The target was a type II toxin-antitoxin system PemK/MazF family toxin from Bacillaceae.

Target sequence: MKNKRGEIWYLEINGKRRPVVIISNDNMVVELDRLVATVTSQKARNEFDVVLEDWEKAGLTKPSVVRCSKINTVHYKELLYKIGKLQEQDLERVIKTIRSYF

Starting nanobody (VHH) sequence: QVQLQESGGGLVQAGGSLRLSCTTSGFTFRYGAISWFRQAPGEEREFVGAIDISGDDTDYADSVKGRFTISRDNAKNTFYLQMNSLKTEDTAVYYCARLIILDDFGLAFVWGQGTQVTVSS

Predicted structure:
């Protein structure tokens, strides 16, 4: 399956180029959409932000944060270019942060 | 600073093969995806394919699937584009590229200078 959970992709919305991480479950076989969270090189602002420990191994070029409160649904065709993939420890922290508020 | 350099372009007859190389300085390509693009005269740059460092996962444009293969050699800090069964429509300047995070938190490709591939009939 293309566009798997934990992968970091280039997304262009309204002329803005953003890194996002796929957080939706890979078992959604018929879904054309993906749930994504914003990745940024800005500092963490609140408890919904996860500071990535292994950002370089994830394919990012700066220390980065996943903003778990900045969740969007995107069509899979809007995911243009793969940047990399979160390491397992960082992905677990992101998913736990998202789950803890449900 | 990140610098990318393509090499291996040239003139080849249709049906032939050519291997392009992409070498880097200023950082390690060990992590993250590397992309290949091409641009024919009068056309916009076109995605050709990419390789993900973490699992040798590759993606290709439909126009080159089955003919082109991307690979890497981490010991040499080099990425390759193997082009087989070349067609005249593959004539273009070929670029390797990587996405980086800018100071304004946007994304941009870092591009090499490009290498010309010309396929004659």
């Amino acid at each position: 399956m293309k566009n798997k959970r934990g992968e970091i992709w280039y997304l262009e919305i309204n002329g803005k180029r953003r890194p996002v991480v796929i957080i939706s479950n890979d078992n959604m076989v018929v879904e054309l959409d993906r749930l994504v969270a914003t990745v940024t090189s800005q500092k963490a602002r609140n408890e919904f932000d996860v500071v990535l420990e292994d950002w370089e191994k994830a394919g990012l070029t700066k220390p980065s944060v996943v903003r778990c409160s900045k969740i969007n649904t995107v069509h899979y065709k809007e995911l243009l270019y793969k940047i990399g993939k979160l390491q397992e420890q960082d992905l677990e922290r992101v998913i736990k942060t998202i789950r803890s508020y449900f | 600073q990140v610098q990318l350099q393509e090499s291996g372009g040239g003139l080849v007859q249709a049906g032939g093969s050519l291997r392009l190389s992409c070498t880097t300085s200023g950082f390690t390509f060990r992590y993250g995806a590397i992309s290949w693009f091409r641009q024919a005269p009068g056309e916009e740059r076109e995605f050709v394919g990419a390789i993900d460092i973490s699992g040798d996962d590759t993606d290709y444009a439909d126009s080159v699937k089955g003919r082109f293969t991307i690979s890497r050699d981490n010991a040499k800090n080099t990425f390759y584009l193997q082009m087989n069964s070349l067609k005249t429509e593959d004539t273009a300047v070929y670029y390797c590229a990587r996405l980086i995070i800018l100071d304004d938190f946007g994304l941009a490709f870092v591009w090499g200078q490009g290498t010309q591939v010309t396929v004659s009939s």

All structures and effects on binding described here were computed, and none has been tested experimentally.

The first mutant, D57→Q in the binder's CDR2 (numbering runs sequentially along each chain), was predicted to perform far worse against the target than its parent, the starting design. D57 had formed a salt bridge with target K82, despite lying close to the like charge of target E7. With glutamine there, the binder could not be placed reliably. The attraction to the lysine probably outweighed any repulsion, and D57 stayed.

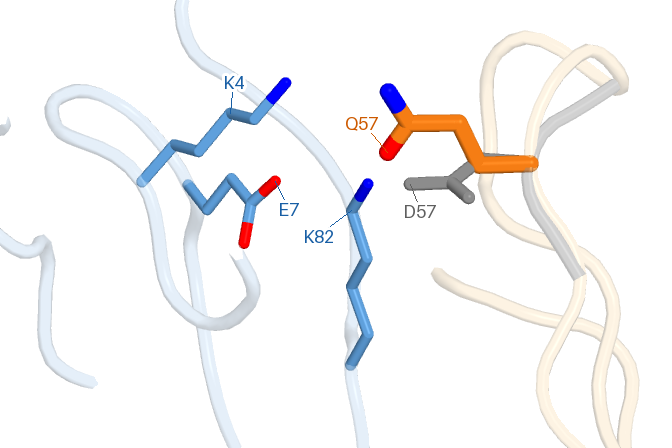
D57→Q overlaid on the parent's pose, with the old side chain in gray, the new one in orange and target K4, E7 and K82 in blue. Throughout, dashed lines are the polar contacts of just the one model drawn; only those that persist from model to model count as bonds in the text.

According to the prediction, D52→E, also in CDR2, made the binder far better at holding the target. The aspartate had packed against target K82 and formed a salt bridge with it. The glutamate lay against both K82 and G84, although this model showed no salt bridge. Its extra methylene may have let it fit more fully along that stretch of the target. This mutant became the parent.

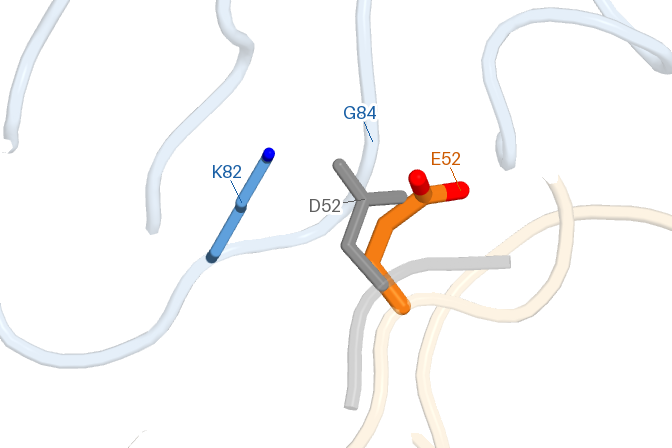
D52→E beside target K82 and G84.

Introduced into the new parent, G32→Y in CDR1 severely impaired modeled binding. The glycine had only grazed target G59 and I83, and the mutant gave no dependable pose. A glycine with so little contact can still matter, because it takes up minimal room and permits unusual backbone angles, and a tyrosine ring could have interfered with either role.

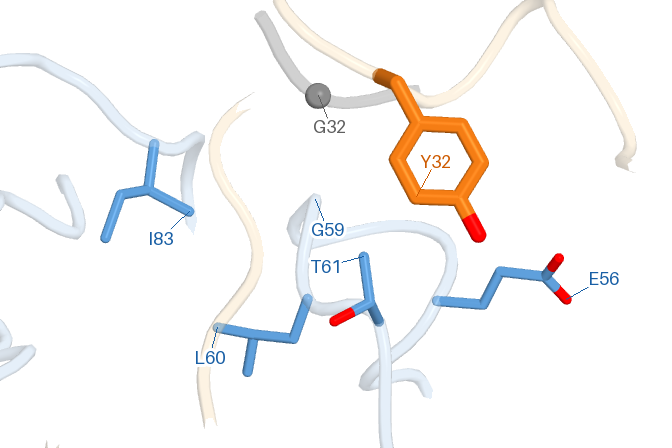
G32→Y superimposed on the parent's pose, with target E56, G59, L60, T61 and I83.

L99→W in CDR3 was computed to be highly unfavorable for binding. The leucine had rested against target Y10 and I83. Tryptophan kept those partners and added target Y81, and binder A33 settled against I83, but binder D104 lost a backbone hydrogen bond to target T40. The indole may have gained its local packing at the cost of displacing the rest of the loop.

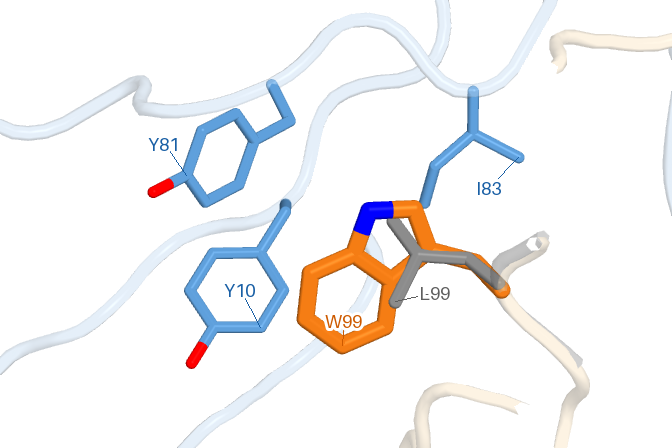
L99→W among target Y10, Y81 and I83.

The L102→H mutant, further along CDR3, performed worse than the parent in the prediction. L102 had made a backbone hydrogen bond to target S41, whereas histidine merely brushed target K62. Binder D103 also lost its bond to S41, and binder I101 came away from target P19. Around target Y81, binder A33 and S35 gained contact while F37 lost it. This suggested a shift in how the binder sat, with the new contacts failing to repay the old.

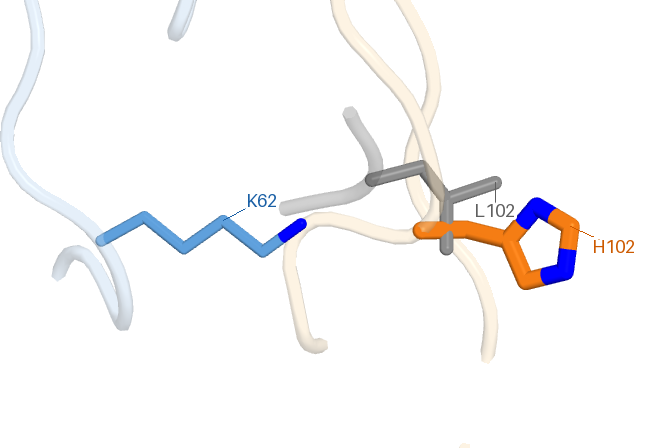
L102→H near target K62.

By the model's estimate, G32→N left the binder far less able to hold the target. In place of glycine's light contact with target G59 and I83, there was again no trustworthy complex to inspect. Asparagine is much smaller than tyrosine and tolerates some glycine-like backbone angles, so even a modest side chain seemed to be too much here.

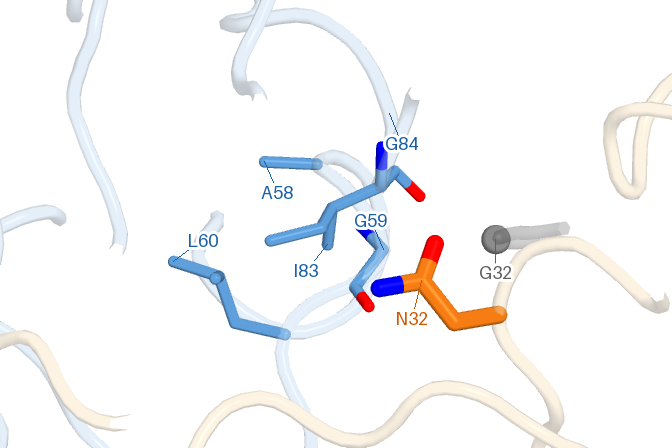
G32→N laid onto the parent's pose, with target A58, G59, L60, I83 and G84.

Swapping L107→G into CDR3 sharply weakened predicted binding. The leucine had nestled among target Y10, R18, P19 and I83, and glycine offered only a backbone hydrogen bond to Y10. Binder L102 moved its backbone bond from target S41 to K62, while binder D103 lost both its bond to S41 and its salt bridge with K62. The leucine therefore looked like a hydrophobic anchor that also positioned the loop.

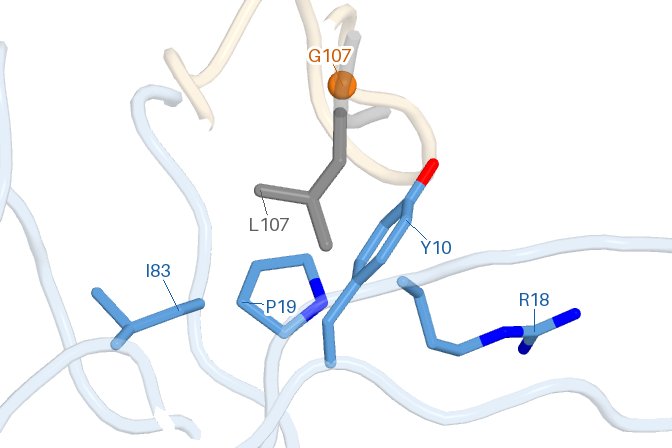
L107→G with target Y10, R18, P19 and I83.

A33→F in CDR1 was strongly unfavorable for modeled binding. In the parent, the alanine only skimmed target K82 and I83. Phenylalanine packed against both and against target G84, but binder E52 gave up its packing on K82 and paired with target K85. Binder L102 and D103 also lost their backbone bonds to target S41. The ring apparently competed for a surface that E52 used to better effect.

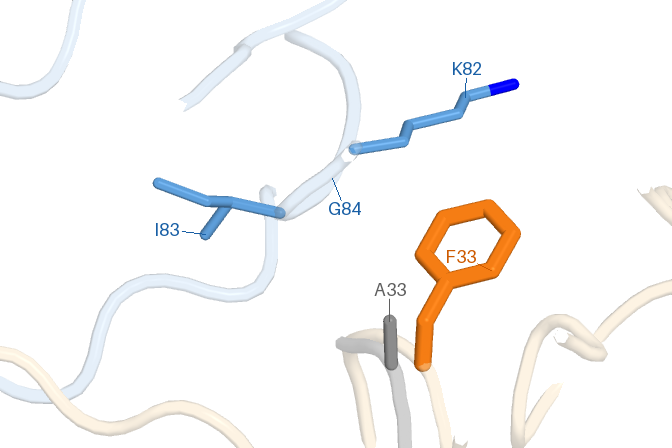
A33→F alongside target K82, I83 and G84.

Against the target, the CDR3 mutant I101→M was predicted to outperform the parent. Isoleucine had packed against target P19, S41 and L60, with a backbone hydrogen bond to target T61. Methionine preserved all of this and reached target T40 and K62 as well. Its longer, unbranched side chain could probably follow the surface without pulling the backbone out of place. The mutation was carried forward alongside E52.

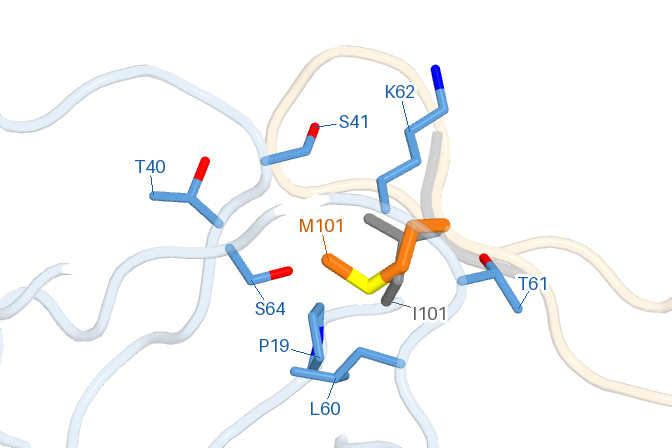
I101→M surrounded by target P19, T40, S41, L60, T61, K62 and S64.

In the calculation, Y31→F in CDR1 made the binder neither appreciably better nor worse at holding the target. Both rings lay against target E56 and K57, which suggested that the ring supplied the contact and the hydroxyl added little. The parent kept its tyrosine.

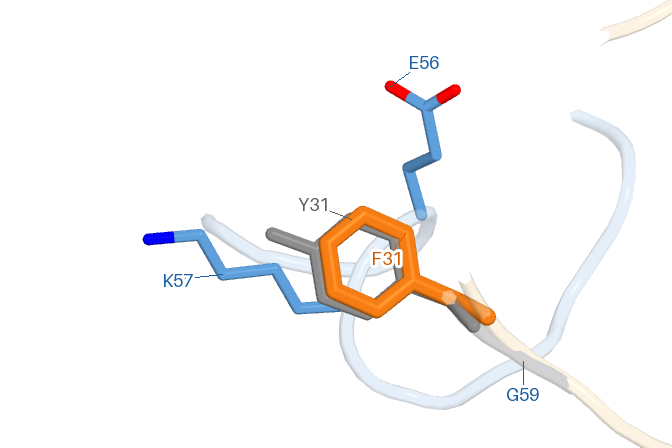
Y31→F next to target E56, K57 and G59.

Placed in the parent, L107→F greatly reduced predicted binding. Phenylalanine retained the leucine's contacts with target Y10, P19 and I83 but lost target R18. The salt bridge between binder E52 and target K82, present in this parent's model, also disappeared. Taken with the glycine mutant, this implied that the site favored leucine's particular size and shape, and that hydrophobicity alone was not enough.

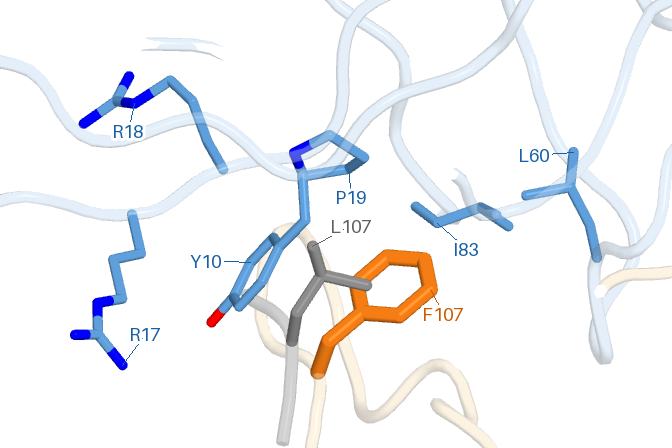
L107→F amid target Y10, R17, R18, P19, L60 and I83.

S54→W in CDR2 was predicted to be unfavorable for binding. The serine had made no consistent contact with the target, and tryptophan came only into glancing contact with target K85 and Q87. The contacts did not explain the decline, although a large ring left without a real partner had little to offer.

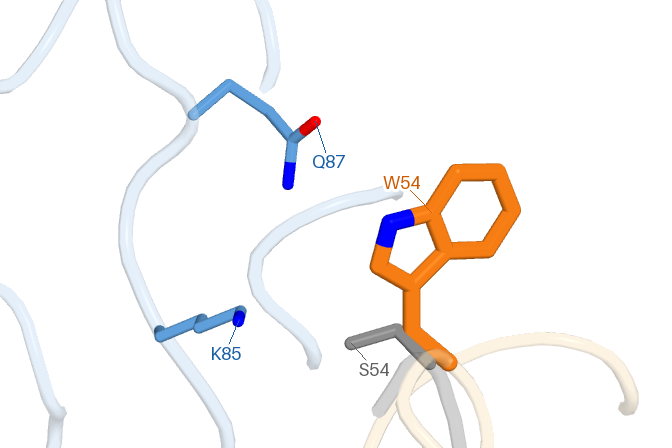
S54→W near target K85 and Q87.

The G32→E mutant fared far worse than the parent in the modeling. Where glycine had sat lightly against target G59 and I83, glutamate yielded no convincing arrangement of the complex. Aromatic, neutral polar and acidic replacements had now all done badly, pointing to a constraint on space or backbone shape more than on charge.

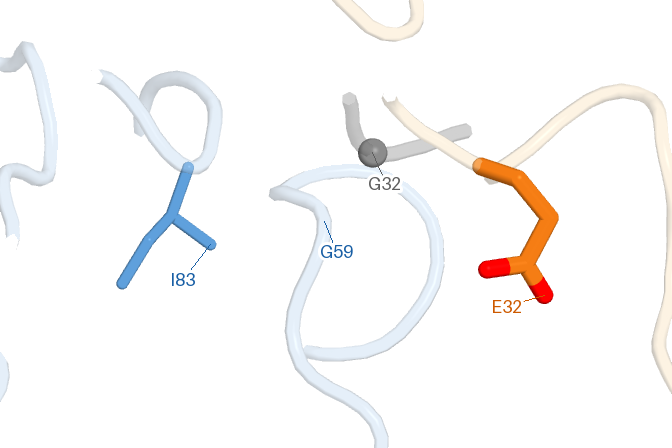
G32→E overlaid on the parent's pose, with target G59 and I83.

The prediction for A33→R was a much poorer hold on the target. Unlike the barely engaged alanine, arginine packed against target K82 and I83 and hydrogen-bonded to the K82 backbone, but it also brought a positive charge near that lysine. Binder E52 lost its salt bridge and its packing on target K82 and G84, although binder F109 gained contact with target Y10. Repulsion may have contributed, but neutral phenylalanine had also disturbed E52, making bulk the likelier common cause.

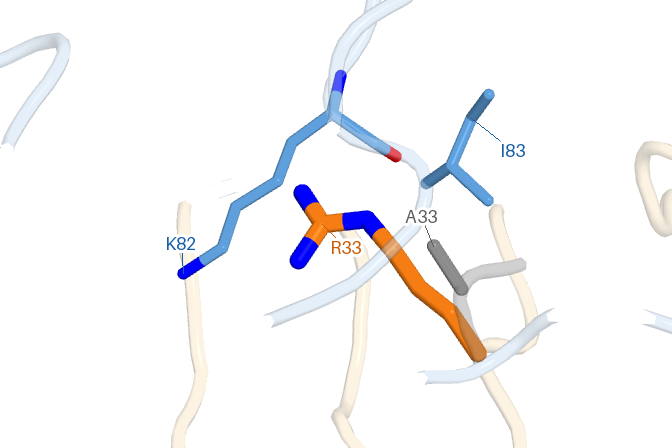
A33→R beside target K82 and I83.

Substituting E52→W into the parent badly impaired computed binding. The glutamate had provided packing against target K82 and G84 and a salt bridge to the lysine, while the tryptophan mutant could not be positioned with any certainty. Charge and size changed together, so either could have been responsible.

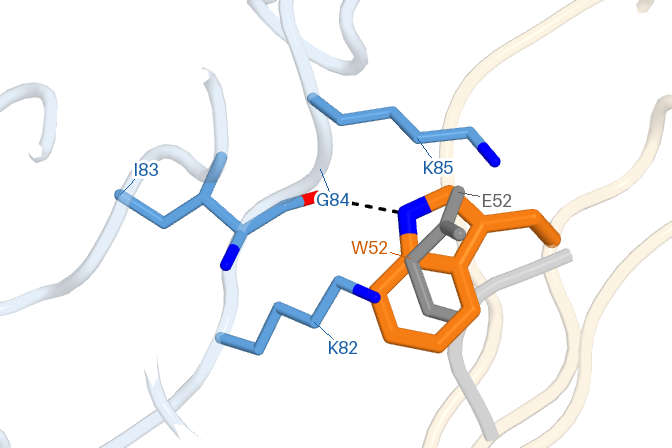
E52→W superimposed on the parent's pose, with target K82, I83, G84 and K85.

F105→G in CDR3 was favorable for predicted binding. In the parent, the phenylalanine lay against target T38, T40 and R67. Glycine exchanged that packing for backbone hydrogen bonds to target R18 and S41. Binder D104 lost its own backbone bond to S41, but binder L107 gained packing and a main-chain hydrogen bond with target R17. Removing the ring plausibly let the loop bend closer and use its backbone, and this mutant became the parent.

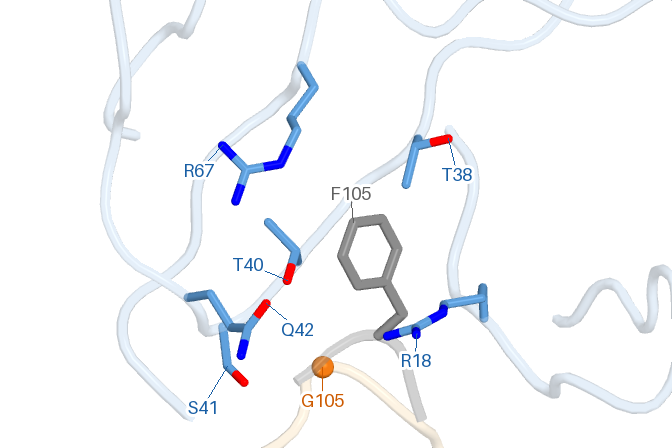
F105→G with target R18, T38, T40, S41, Q42 and R67.

The CDR3 mutant F109→M was expected from its model to bind less well than that parent. Both side chains packed against target Y81, and in the mutant binder L99 did so too. No lost contact accounted for the result, though a flat, rigid ring may have matched the tyrosine better than a flexible thioether. F109 was retained.

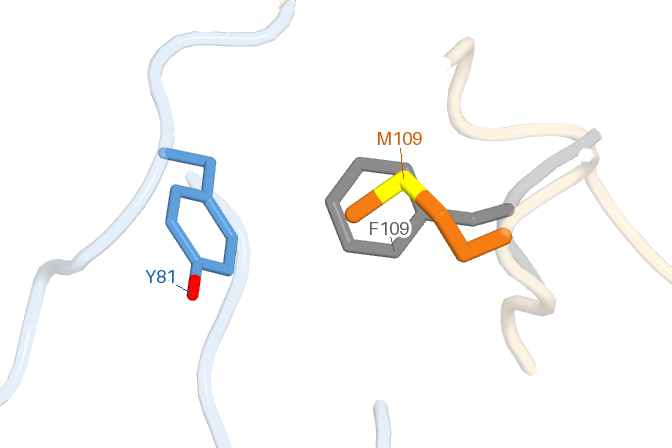
F109→M beside target Y81.

The best design of the series combined D52→E, I101→M and F105→G. It was predicted to bind far better than the starting design, and its interface was modeled with confidence.

Final sequence: QVQLQESGGGLVQAGGSLRLSCTTSGFTFRYGAISWFRQAPGEEREFVGAIEISGDDTDYADSVKGRFTISRDNAKNTFYLQMNSLKTEDTAVYYCARLIMLDDGGLAFVWGQGTQVTVSS

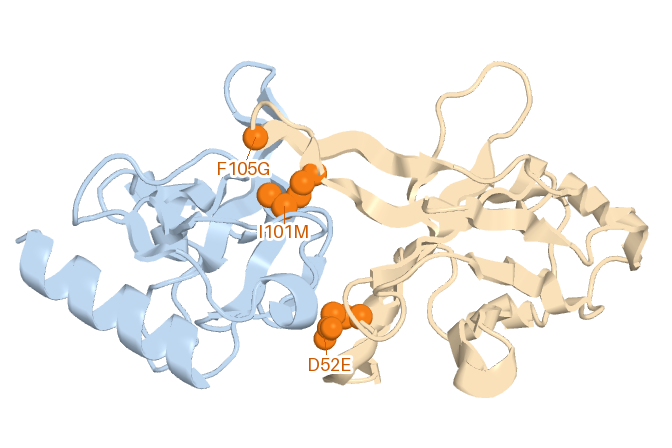
The whole final complex, with the target in pale blue, the binder in pale orange and the side chains that differ from the start as orange spheres.

Overall, the predictions favored a binder whose CDR3 combined well-fitted aliphatic side chains with backbone hydrogen bonds. Leucines at binder positions 99 and 107 covered target Y10 and I83, and a flexible methionine at 101 spanned target T40, S41, L60 and K62. Glycine at binder position 105 suited a loop that bonded through its backbone to target R17, R18 and S41, with leucine preferred to histidine at 102. In CDR2, the models favored acidic residues around target K82, specifically glutamate at 52 and aspartate at 57. Target Y81 was met by binder F37, F47 and F109, the last preferred to methionine, while either tyrosine or phenylalanine served at binder position 31.

The changes to avoid in the binder, on these predictions, were adding a side chain at 32, adding bulk at 33, placing tryptophan at 52, 54 or 99, neutralizing 57, and making 107 either tiny or aromatic. Extra contact at a mutated residue was a poor guide by itself, since larger side chains often gained it while the packing at target K82 or the backbone bonds of CDR3 gave way.